The target was a DUF3240 domain-containing protein from Gammaproteobacteria: MLIQNNSLEQLLVVIAPVEIKDDLVDTLMSLECVSGFNFSEIGGYSKTHSQYDIGEQVQGYRKLQRFEIVHQSIEEAIILKALKKVCRNAQIRYWISPINSMGHI

The starting binder was a 113-residue nanobody (VHH): QVQLQESGGGLVQAGGSLRLSCAASGNIRDIYVLGWYRQAPGKEREFVAAITRDGLTEYADSVKGRFTISRDNAKNTVYLQMNSLKPEDTAVYYCASSRYDYWGQGTQVTVSS

Modelled complex:
Amino acid sequence: MLIQNNSLEQLLVVIAPVEIKDDLVDTLMSLECVSGFNFSEIGGYSKTHSQYDIGEQVQGYRKLQRFEIVHQSIEEAIILKALKKVCRNAQIRYWISPINSMGHI
Amino acid sequence: QVQLQESGGGLVQAGGSLRLSCAASGNIRDIYVLGWYRQAPGKEREFVAAITRDGLTEYADSVKGRFTISRDNAKNTVYLQMNSLKPEDTAVYYCASSRYDYWGQGTQVTVSS
Repeated sequence: MLIQNNSLEQLLVVIAPVEIKDDLVDTLMSLECVSGFNFSEIGGYSKTHSQYDIGEQVQGYRKLQRFEIVHQSIEEAIILKALKKVCRNAQIRYWISPINSMGHI
Repeated sequence: QVQLQESGGGLVQAGGSLRLSCAASGNIRDIYVLGWYRQAPGKEREFVAAITRDGLTEYADSVKGRFTISRDNAKNTVYLQMNSLKPEDTAVYYCASSRYDYWGQGTQVTVSS
């Protein structure tokens, strides 16, 4: 018998402009499969300056929001579909990493 | 513990159809997302399709338009209707759920050219 525990927890990281933070929070809160998430404010440097104002273009610095959404792999497509609807007008970077183990202490 | 048991696999010629079923031992209303993965020999497991309790669906690009996922919460069952099958669809198909490990041996689908 080859039954294995294949609960594949994954970490979705989304990097987004500050302007869509509330929309992202509302979307994640509406998804029943998302039990929780966290975010942090981050600074980002980019060699492309097309979205920067004058001060940002000189510094190459932009304030961004980093969201962390732990989820199971079967939920990934549903979560991404909902987030893509929110982010139609923005280029949103994301990546997904496997989680080797997780739990509560 | 909830167990998921797949059935409905088999051998089919290219262009044919199969319907997979996934029966749950518990109430699938407690499970928001249900879906299917598949794994061909020597390859990584691949997402196929998912459906929420509210009926929202999503599919892998490779199967979109050919496969249809559905769920019947009253019957505790999830279905995958596979049409226009291709040899590259050959794999073991696993039912999976959020909050529980997917379970069982899977069901073999073999599509001959």

The site centred on a target helix carrying Ser73, Ile74, Glu75, Ala77, Ile78 and Lys81, along with the adjoining strand residue Gln72, the Glu32/Cys33 loop and the N-terminal stretch. It offered a hydrophobic patch flanked by charged and polar groups. Numbering here is sequential along each chain and follows no antibody scheme.

All structures and effects on binding were computed, not measured. Each variant was built on the best design up to that point, called the reference, and compared with it.

## Variant 1: L34K and E58V

Binder Leu34 in CDR1 only grazed target Ile74, while binder Glu58 in CDR2 rested against target Ala77 and formed a salt bridge with Lys81. The predicted effect of L34K with E58V on binding was neutral, and the starting design remained the reference.

The new Lys34 had no steady contact, and Val58 lay against target Ala77, Ile78 and Lys81. Added nonpolar contact may have offset the lost salt bridge, although the two mutations were not separated.

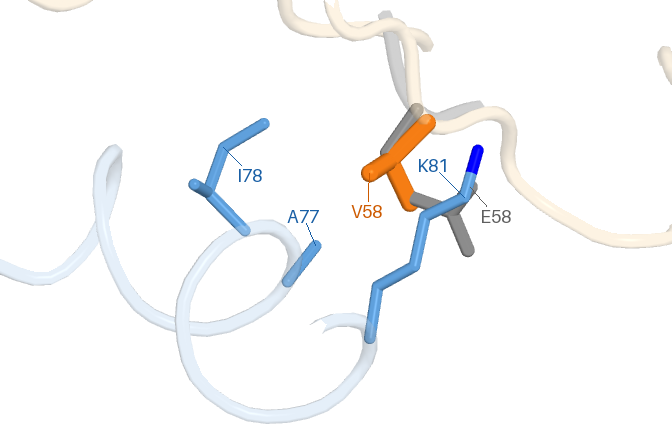
E58V is shown beside target Ala77, Ile78 and Lys81, with the old side chain in gray, the new one in orange and target residues in blue. Throughout, dashed lines are the polar contacts of just the one model drawn; some don't hold up in repeat predictions, and the text doesn't count them.

## Variant 2: T52A

Binder Thr52 in CDR2 sat against target Ile78. With T52A, predicted affinity climbed, and this variant became the reference.

Ala52 kept that contact, while binder Val33 now reached target Ile78 and binder Glu58 added packing against target Lys81. A like-charge approach between binder Asp54 and target Glu32 also disappeared. A small methyl side chain probably suited the hydrophobic isoleucine better than branched, polar threonine, letting the neighbouring residues settle.

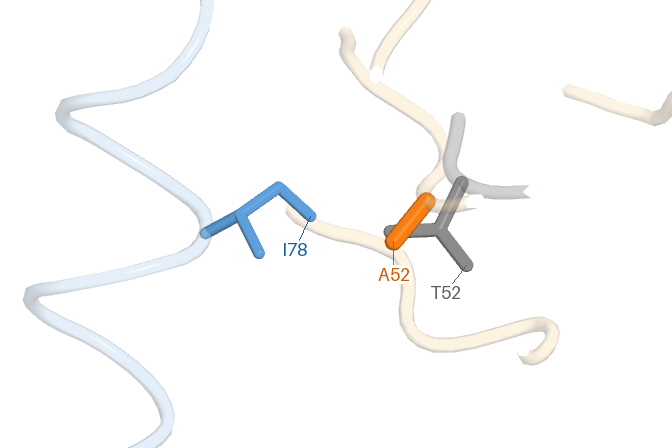
T52A is shown with target Ile78.

## Variant 3: G35L

Binder Gly35 in CDR1 made marginal contact with target Ile74. Versus the reference, G35L was predicted to be a far weaker binder and was dropped.

The complex could not be modelled reliably, so there were no new contacts to interpret. Glycine has no side chain, and there may simply have been no room for leucine beside the helix.

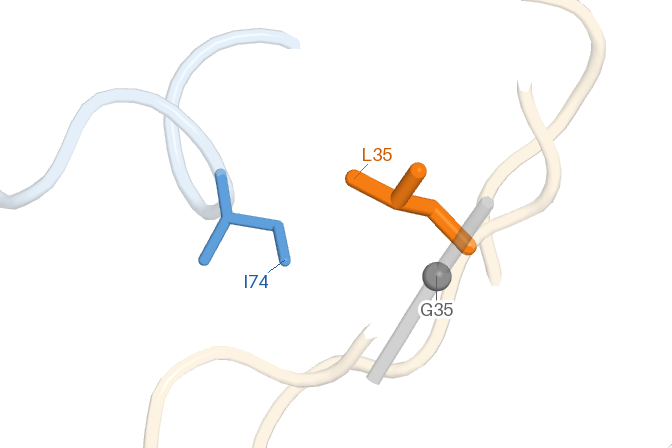
G35L is shown with target Ile74.

## Variant 4: L34V, A52N and L56N

Binder Leu34 brushed target Ile74, binder Ala52 met target Ile78, and binder Leu56 in CDR2 covered target Ile78 and Lys81. When L34V, A52N and L56N were evaluated together, the binding prediction was strongly unfavorable.

No dependable binding arrangement emerged. Placing polar amides against target Ile78 plausibly spoiled the hydrophobic patch, but no single mutation could be blamed.

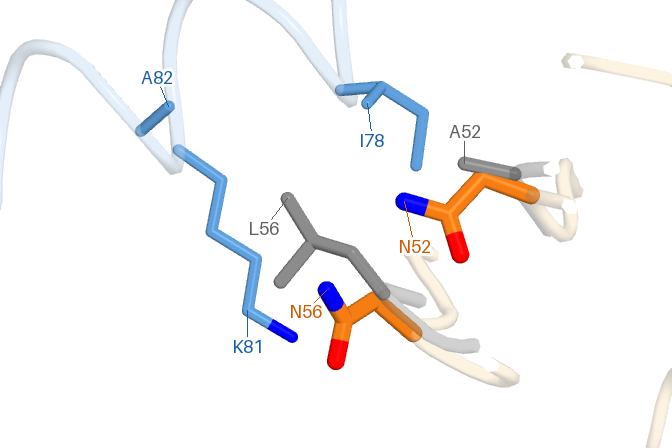
L56N and A52N are shown with target Ile78, Lys81 and Ala82.

## Variant 5: V33I

Binder Val33 in CDR1 nestled among target Cys33, Ile74, Glu75 and Ile78. With V33I, modelled affinity fell sharply, so valine stayed.

The nanobody's placement became uncertain. Isoleucine is just one carbon larger, which suggested that valine already filled this hollow. A conservative substitution can be costly at such an enclosed position.

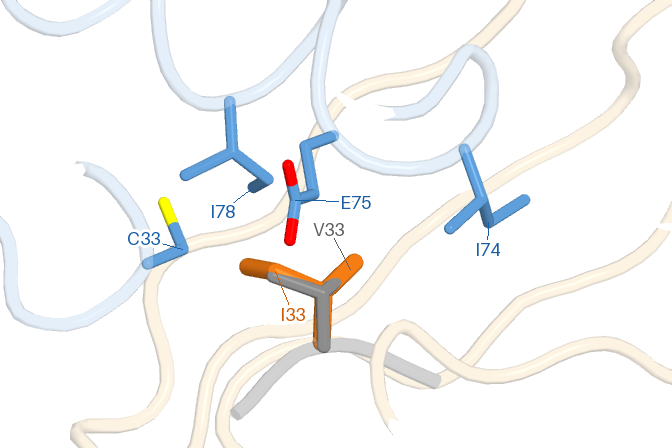
V33I is shown among target Cys33, Ile74, Glu75 and Ile78.

## Variant 6: S97K

Binder Ser97 in CDR3 lightly touched target Gln72 and Ile74. Compared with the reference, S97K was expected to bind much more weakly and was not kept.

It yielded no trustworthy complex. Serine's faint contacts did not explain so large a loss, though lysine may have disturbed the base of CDR3.

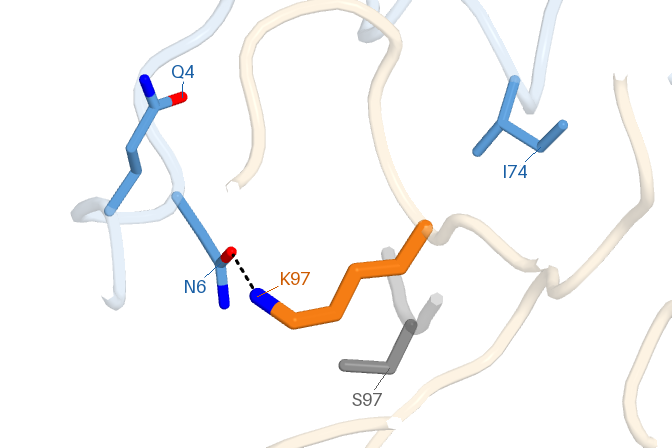
S97K is shown with target Gln4, Asn6 and Ile74.

## Variant 7: L34M and Y100S

Binder Leu34 skimmed target Ile74, and binder Tyr100 in CDR3 made only glancing contact with target Asn6 and Gln72. The computed effect of L34M with Y100S on binding was favorable, and both mutations entered the reference.

Met34 still only grazed target Ile74, and Ser100 had no stable partner. Elsewhere, backbone-to-backbone hydrogen bonds formed from binder Asp101 to target Asn5 and from binder Trp103 to target Ile3, while binder Ser98 lost its packing against target Glu75. Removing the bulky ring may have let CDR3 align with the target's N-terminus, but methionine could also have contributed.

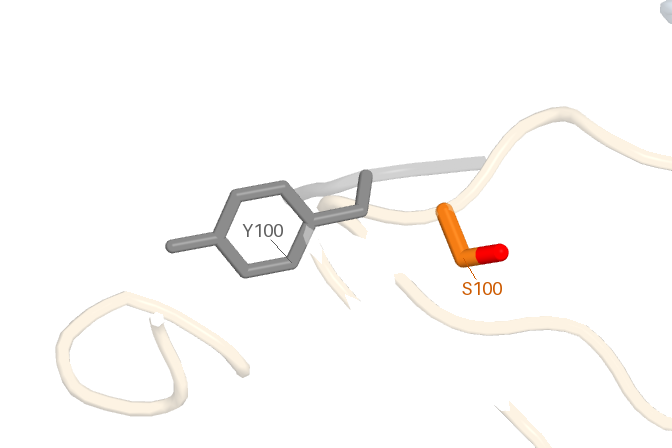
Y100S is shown with no target residue close enough to be drawn.

## Variant 8: Y32R and S97Y

Binder Tyr32 in CDR1 lay against target Glu32 and Cys33, while binder Ser97 just reached target Ile74. With Y32R and S97Y, predicted affinity slipped, and the reference stood.

Arg32 hydrogen-bonded to the backbone of target Glu32 and kept contact with Cys33, whereas Tyr97 hardly engaged target Ile74. Binder Gln105 gained contact with target Met1, but binder Ala52 lost target Ile78. The gains at the edge may not have repaid looser packing on the helix.

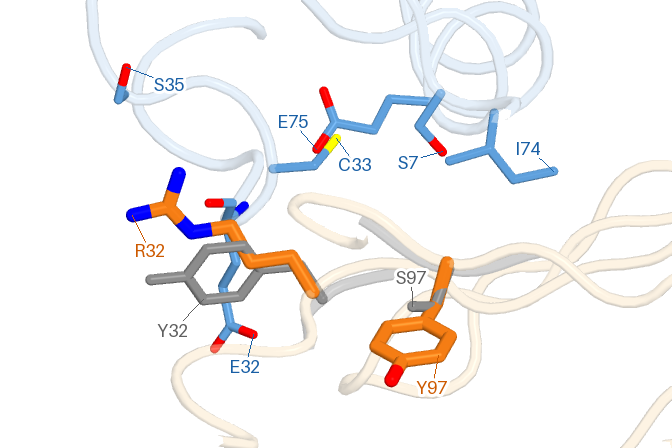
Y32R and S97Y are shown with target Ser7, Glu32, Cys33, Ser35, Ile74 and Glu75.

## Variant 9: D101G

Binder Asp101 in CDR3 shared a backbone-to-backbone hydrogen bond with target Asn5. D101G was predicted to bind about as well as the reference and was not carried forward.

The Gly101 backbone bonded to target Asn6 instead, and binder Trp103 traded its bond to target Ile3 for packing against Asn6. This edge of the interface apparently allowed alternative arrangements of similar value.

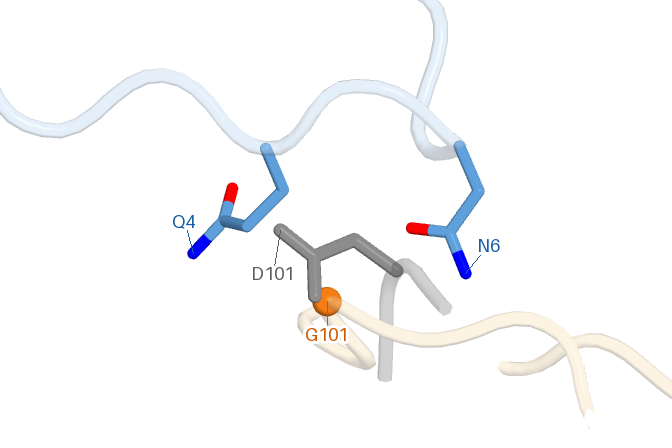
D101G is shown with target Gln4 and Asn6, with the old binder laid onto the new pose.

## Variant 10: E58D and S97T

Binder Glu58 contacted target Ala77 and Lys81, forming a salt bridge with the latter, and binder Ser97 grazed target Ile74. For E58D with S97T, the computed call on binding was strongly unfavorable.

The nanobody could not be placed with confidence. Aspartate shortens the side chain's reach and threonine adds a branch near the backbone, so either might have upset the fit. Loss of the salt bridge alone seemed an unlikely cause, since variant 1 had tolerated it.

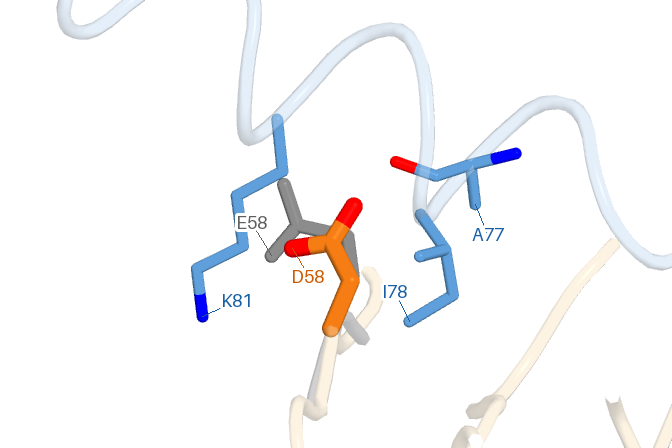
E58D is shown with target Ala77, Ile78 and Lys81.

## Variant 11: I31V, L56I and R99G

Binder Ile31 in CDR1 had no lasting target contact, binder Leu56 leaned on target Ile78 and Lys81, and binder Arg99 in CDR3 brushed target Gln72. With I31V, L56I and R99G, modelled affinity rose, and all three passed into the reference.

Val31 still lacked a steady partner, and Ile56 touched target Ile78 and Lys81 only lightly. The backbones of binder Gly99 and Ser100 now hydrogen-bonded to target Gln72, while binder Asp101 lost its bond to target Asn5. Glycine's flexibility may have turned the loop toward Gln72, although R99G was never tested alone.

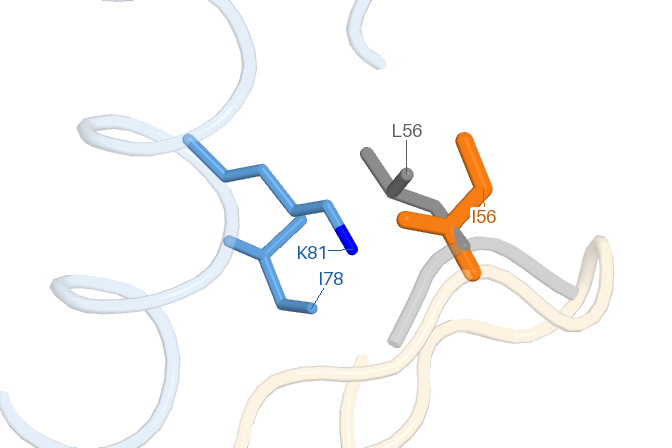
L56I is shown with target Ile78 and Lys81.

## Variant 12: S98R

Binder Ser98 in CDR3 hydrogen-bonded to target Glu75. Versus the reference, S98R was modelled as the weaker binder and was set aside.

Arg98 lay against target Gln72 and Glu75 and formed a salt bridge with Glu75. However, binder Arg53 lost its salt bridge to target Glu32, and binder Ser100 lost its backbone bond to target Gln72. Accommodating the long side chain probably cost more than the new charge pair returned.

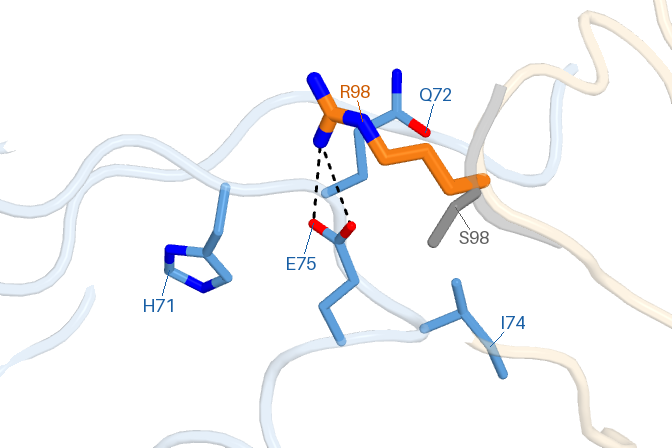
S98R is shown with target His71, Gln72, Ile74 and Glu75.

## Variant 13: Y32P and S98I

Binder Tyr32 covered target Glu32 and Cys33, and binder Ser98 held its hydrogen bond to target Glu75. Evaluated together, Y32P and S98I had a very unfavorable predicted effect on binding.

No reliable complex was obtained. Proline removes the aromatic surface and constrains the backbone, while isoleucine lacks serine's hydroxyl, so either could have been responsible.

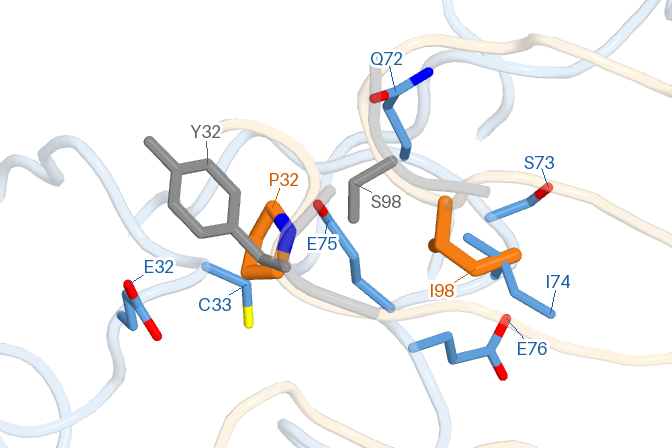
Y32P and S98I are shown laid onto the earlier design's pose, with target residues including Glu32, Cys33, Gln72 and Glu75.

## Variant 14: S97I and S98M

Binder Ser97 skimmed target Gln72 and Ile74, next to the bond between binder Ser98 and target Glu75. With S97I and S98M, computed affinity dropped steeply, and both serines stayed.

The binding geometry was left unresolved. Larger hydrophobic side chains may have crowded the loop while depriving target Glu75 of a polar partner.

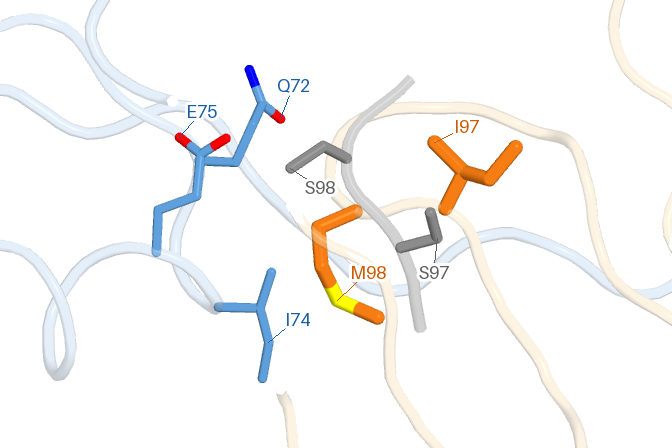
S98M and S97I are shown with target Gln72, Ile74 and Glu75.

## Variant 15: R53K and S100W

Binder Arg53 in CDR2 lay against target Glu32 in a salt bridge, and the backbone of binder Ser100 bonded to target Gln72. Against the reference, R53K with S100W was predicted to give a much weaker binder.

Lys53 made no steady target contact, and Trp100 only brushed target Gln72. Keeping the positive charge did not preserve the salt bridge, perhaps because lysine lacks arginine's reach and broad guanidinium group. The bulky tryptophan could equally have shifted the interface.

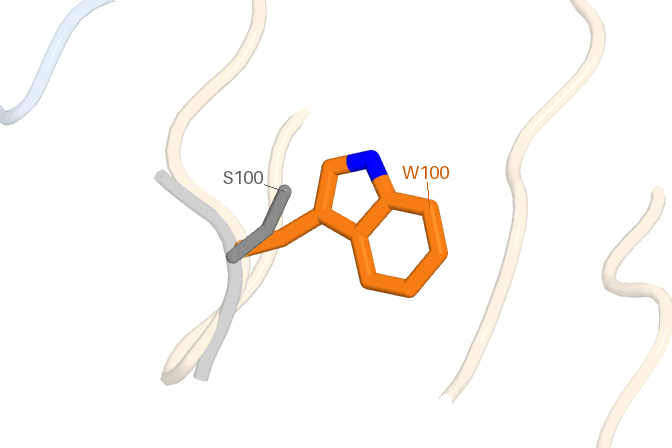
S100W is shown with no target residue near enough to be drawn.

## Variant 16: E58Y

In this reference, binder Glu58 rested against target Ala77. E58Y was evaluated alone, and the binding prediction was strongly unfavorable.

Tyr58 contacted both Ala77 and Lys81 on the target, so the contacts did not explain the loss. A large ring may have fitted this spot less well than glutamate or the compact valine tried earlier.

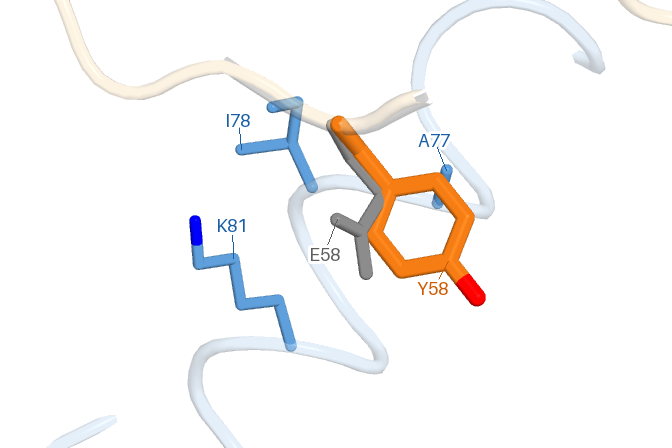
E58Y is shown with target Ala77, Ile78 and Lys81.

## Variant 17: R53H and E58W

Binder Arg53 paired with target Glu32, and binder Glu58 touched target Ala77. With R53H and E58W, expected affinity plunged, and neither was kept.

The modelled complex was too uncertain to read. Histidine, shorter and mostly uncharged, would struggle to keep the salt bridge, and tryptophan may have shared tyrosine's difficulty at position 58.

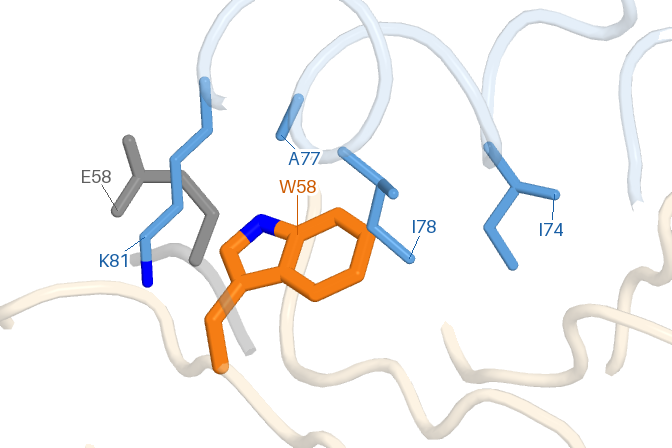
E58W is shown with target Ile74, Ala77, Ile78 and Lys81.

## Variant 18: Y102I

Binder Tyr102 in CDR3 lay across target Leu2 and Gln4. Y102I was predicted to be about as good a binder as the reference, which stayed unchanged.

Ile102 made only faint contact with target Ile3 and Gln4, suggesting that aromatic packing at this edge contributed little.

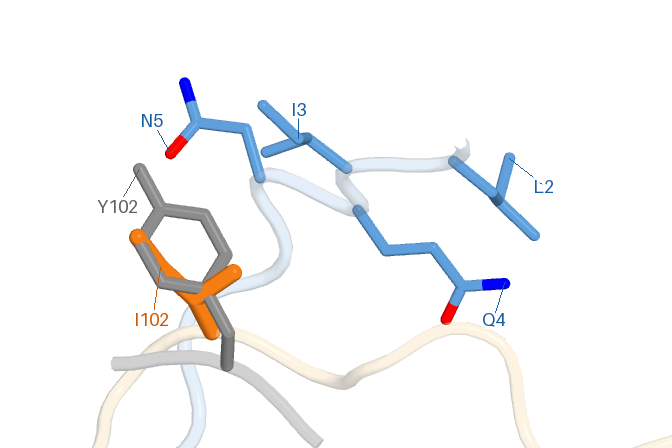
Y102I is shown with target Leu2, Ile3, Gln4 and Asn5.

## The resulting design and what the target favored

The best design overall was variant 11: QVQLQESGGGLVQAGGSLRLSCAASGNIRDVYVMGWYRQAPGKEREFVAAIARDGITEYADSVKGRFTISRDNAKNTVYLQMNSLKPEDTAVYYCASSGSDYWGQGTQVTVSS

It carried I31V, L34M, T52A, L56I, R99G and Y100S. It was predicted to bind far better than the start, with moderate confidence in the modelled interface.

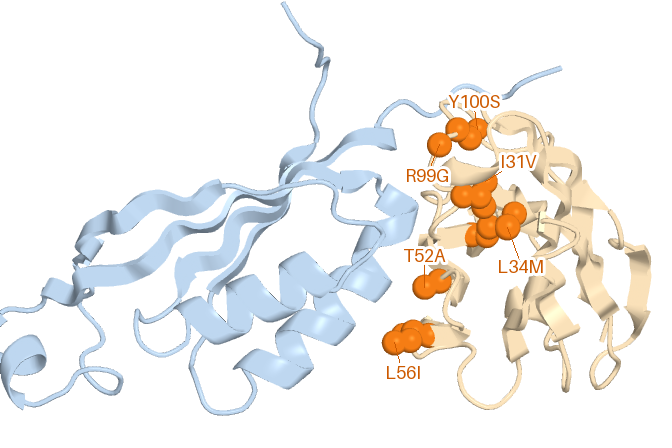
The whole final complex is shown with the target in pale blue, the binder in pale orange and the side chains that differ from the start as orange spheres.

The predictions favored compact nonpolar side chains against the target helix. Binder Val33, Ala50, Ala52 and Ala96 covered the patch formed by target Ile74 and Ile78, and T52A was the only gain traced to a single mutation. In the binder framework, Tyr37 hydrogen-bonded to target Ser73 and the Ile74 backbone, and Phe47 met target Ala77, though neither binder position was varied.

Around that core, the favored binder had Tyr32 against the target's Glu32/Cys33 loop, Arg53 paired with target Glu32, and the Thr57 backbone bonded to target Lys81. Its CDR3 did best with small residues from 97 to 100, with Ser98 bonding to target Glu75 and the Gly99 and Ser100 backbones to target Gln72. Binder positions 101 and 102 were more forgiving.

The predictions argued against extra bulk at binder positions 33 and 35, lysine at 97, arginine at 98 and aromatic rings at 58. Evidence from combined mutations also cautioned, less firmly, against asparagine at 52 and 56, other replacements for serines 97 and 98, and giving up Tyr32 or Arg53.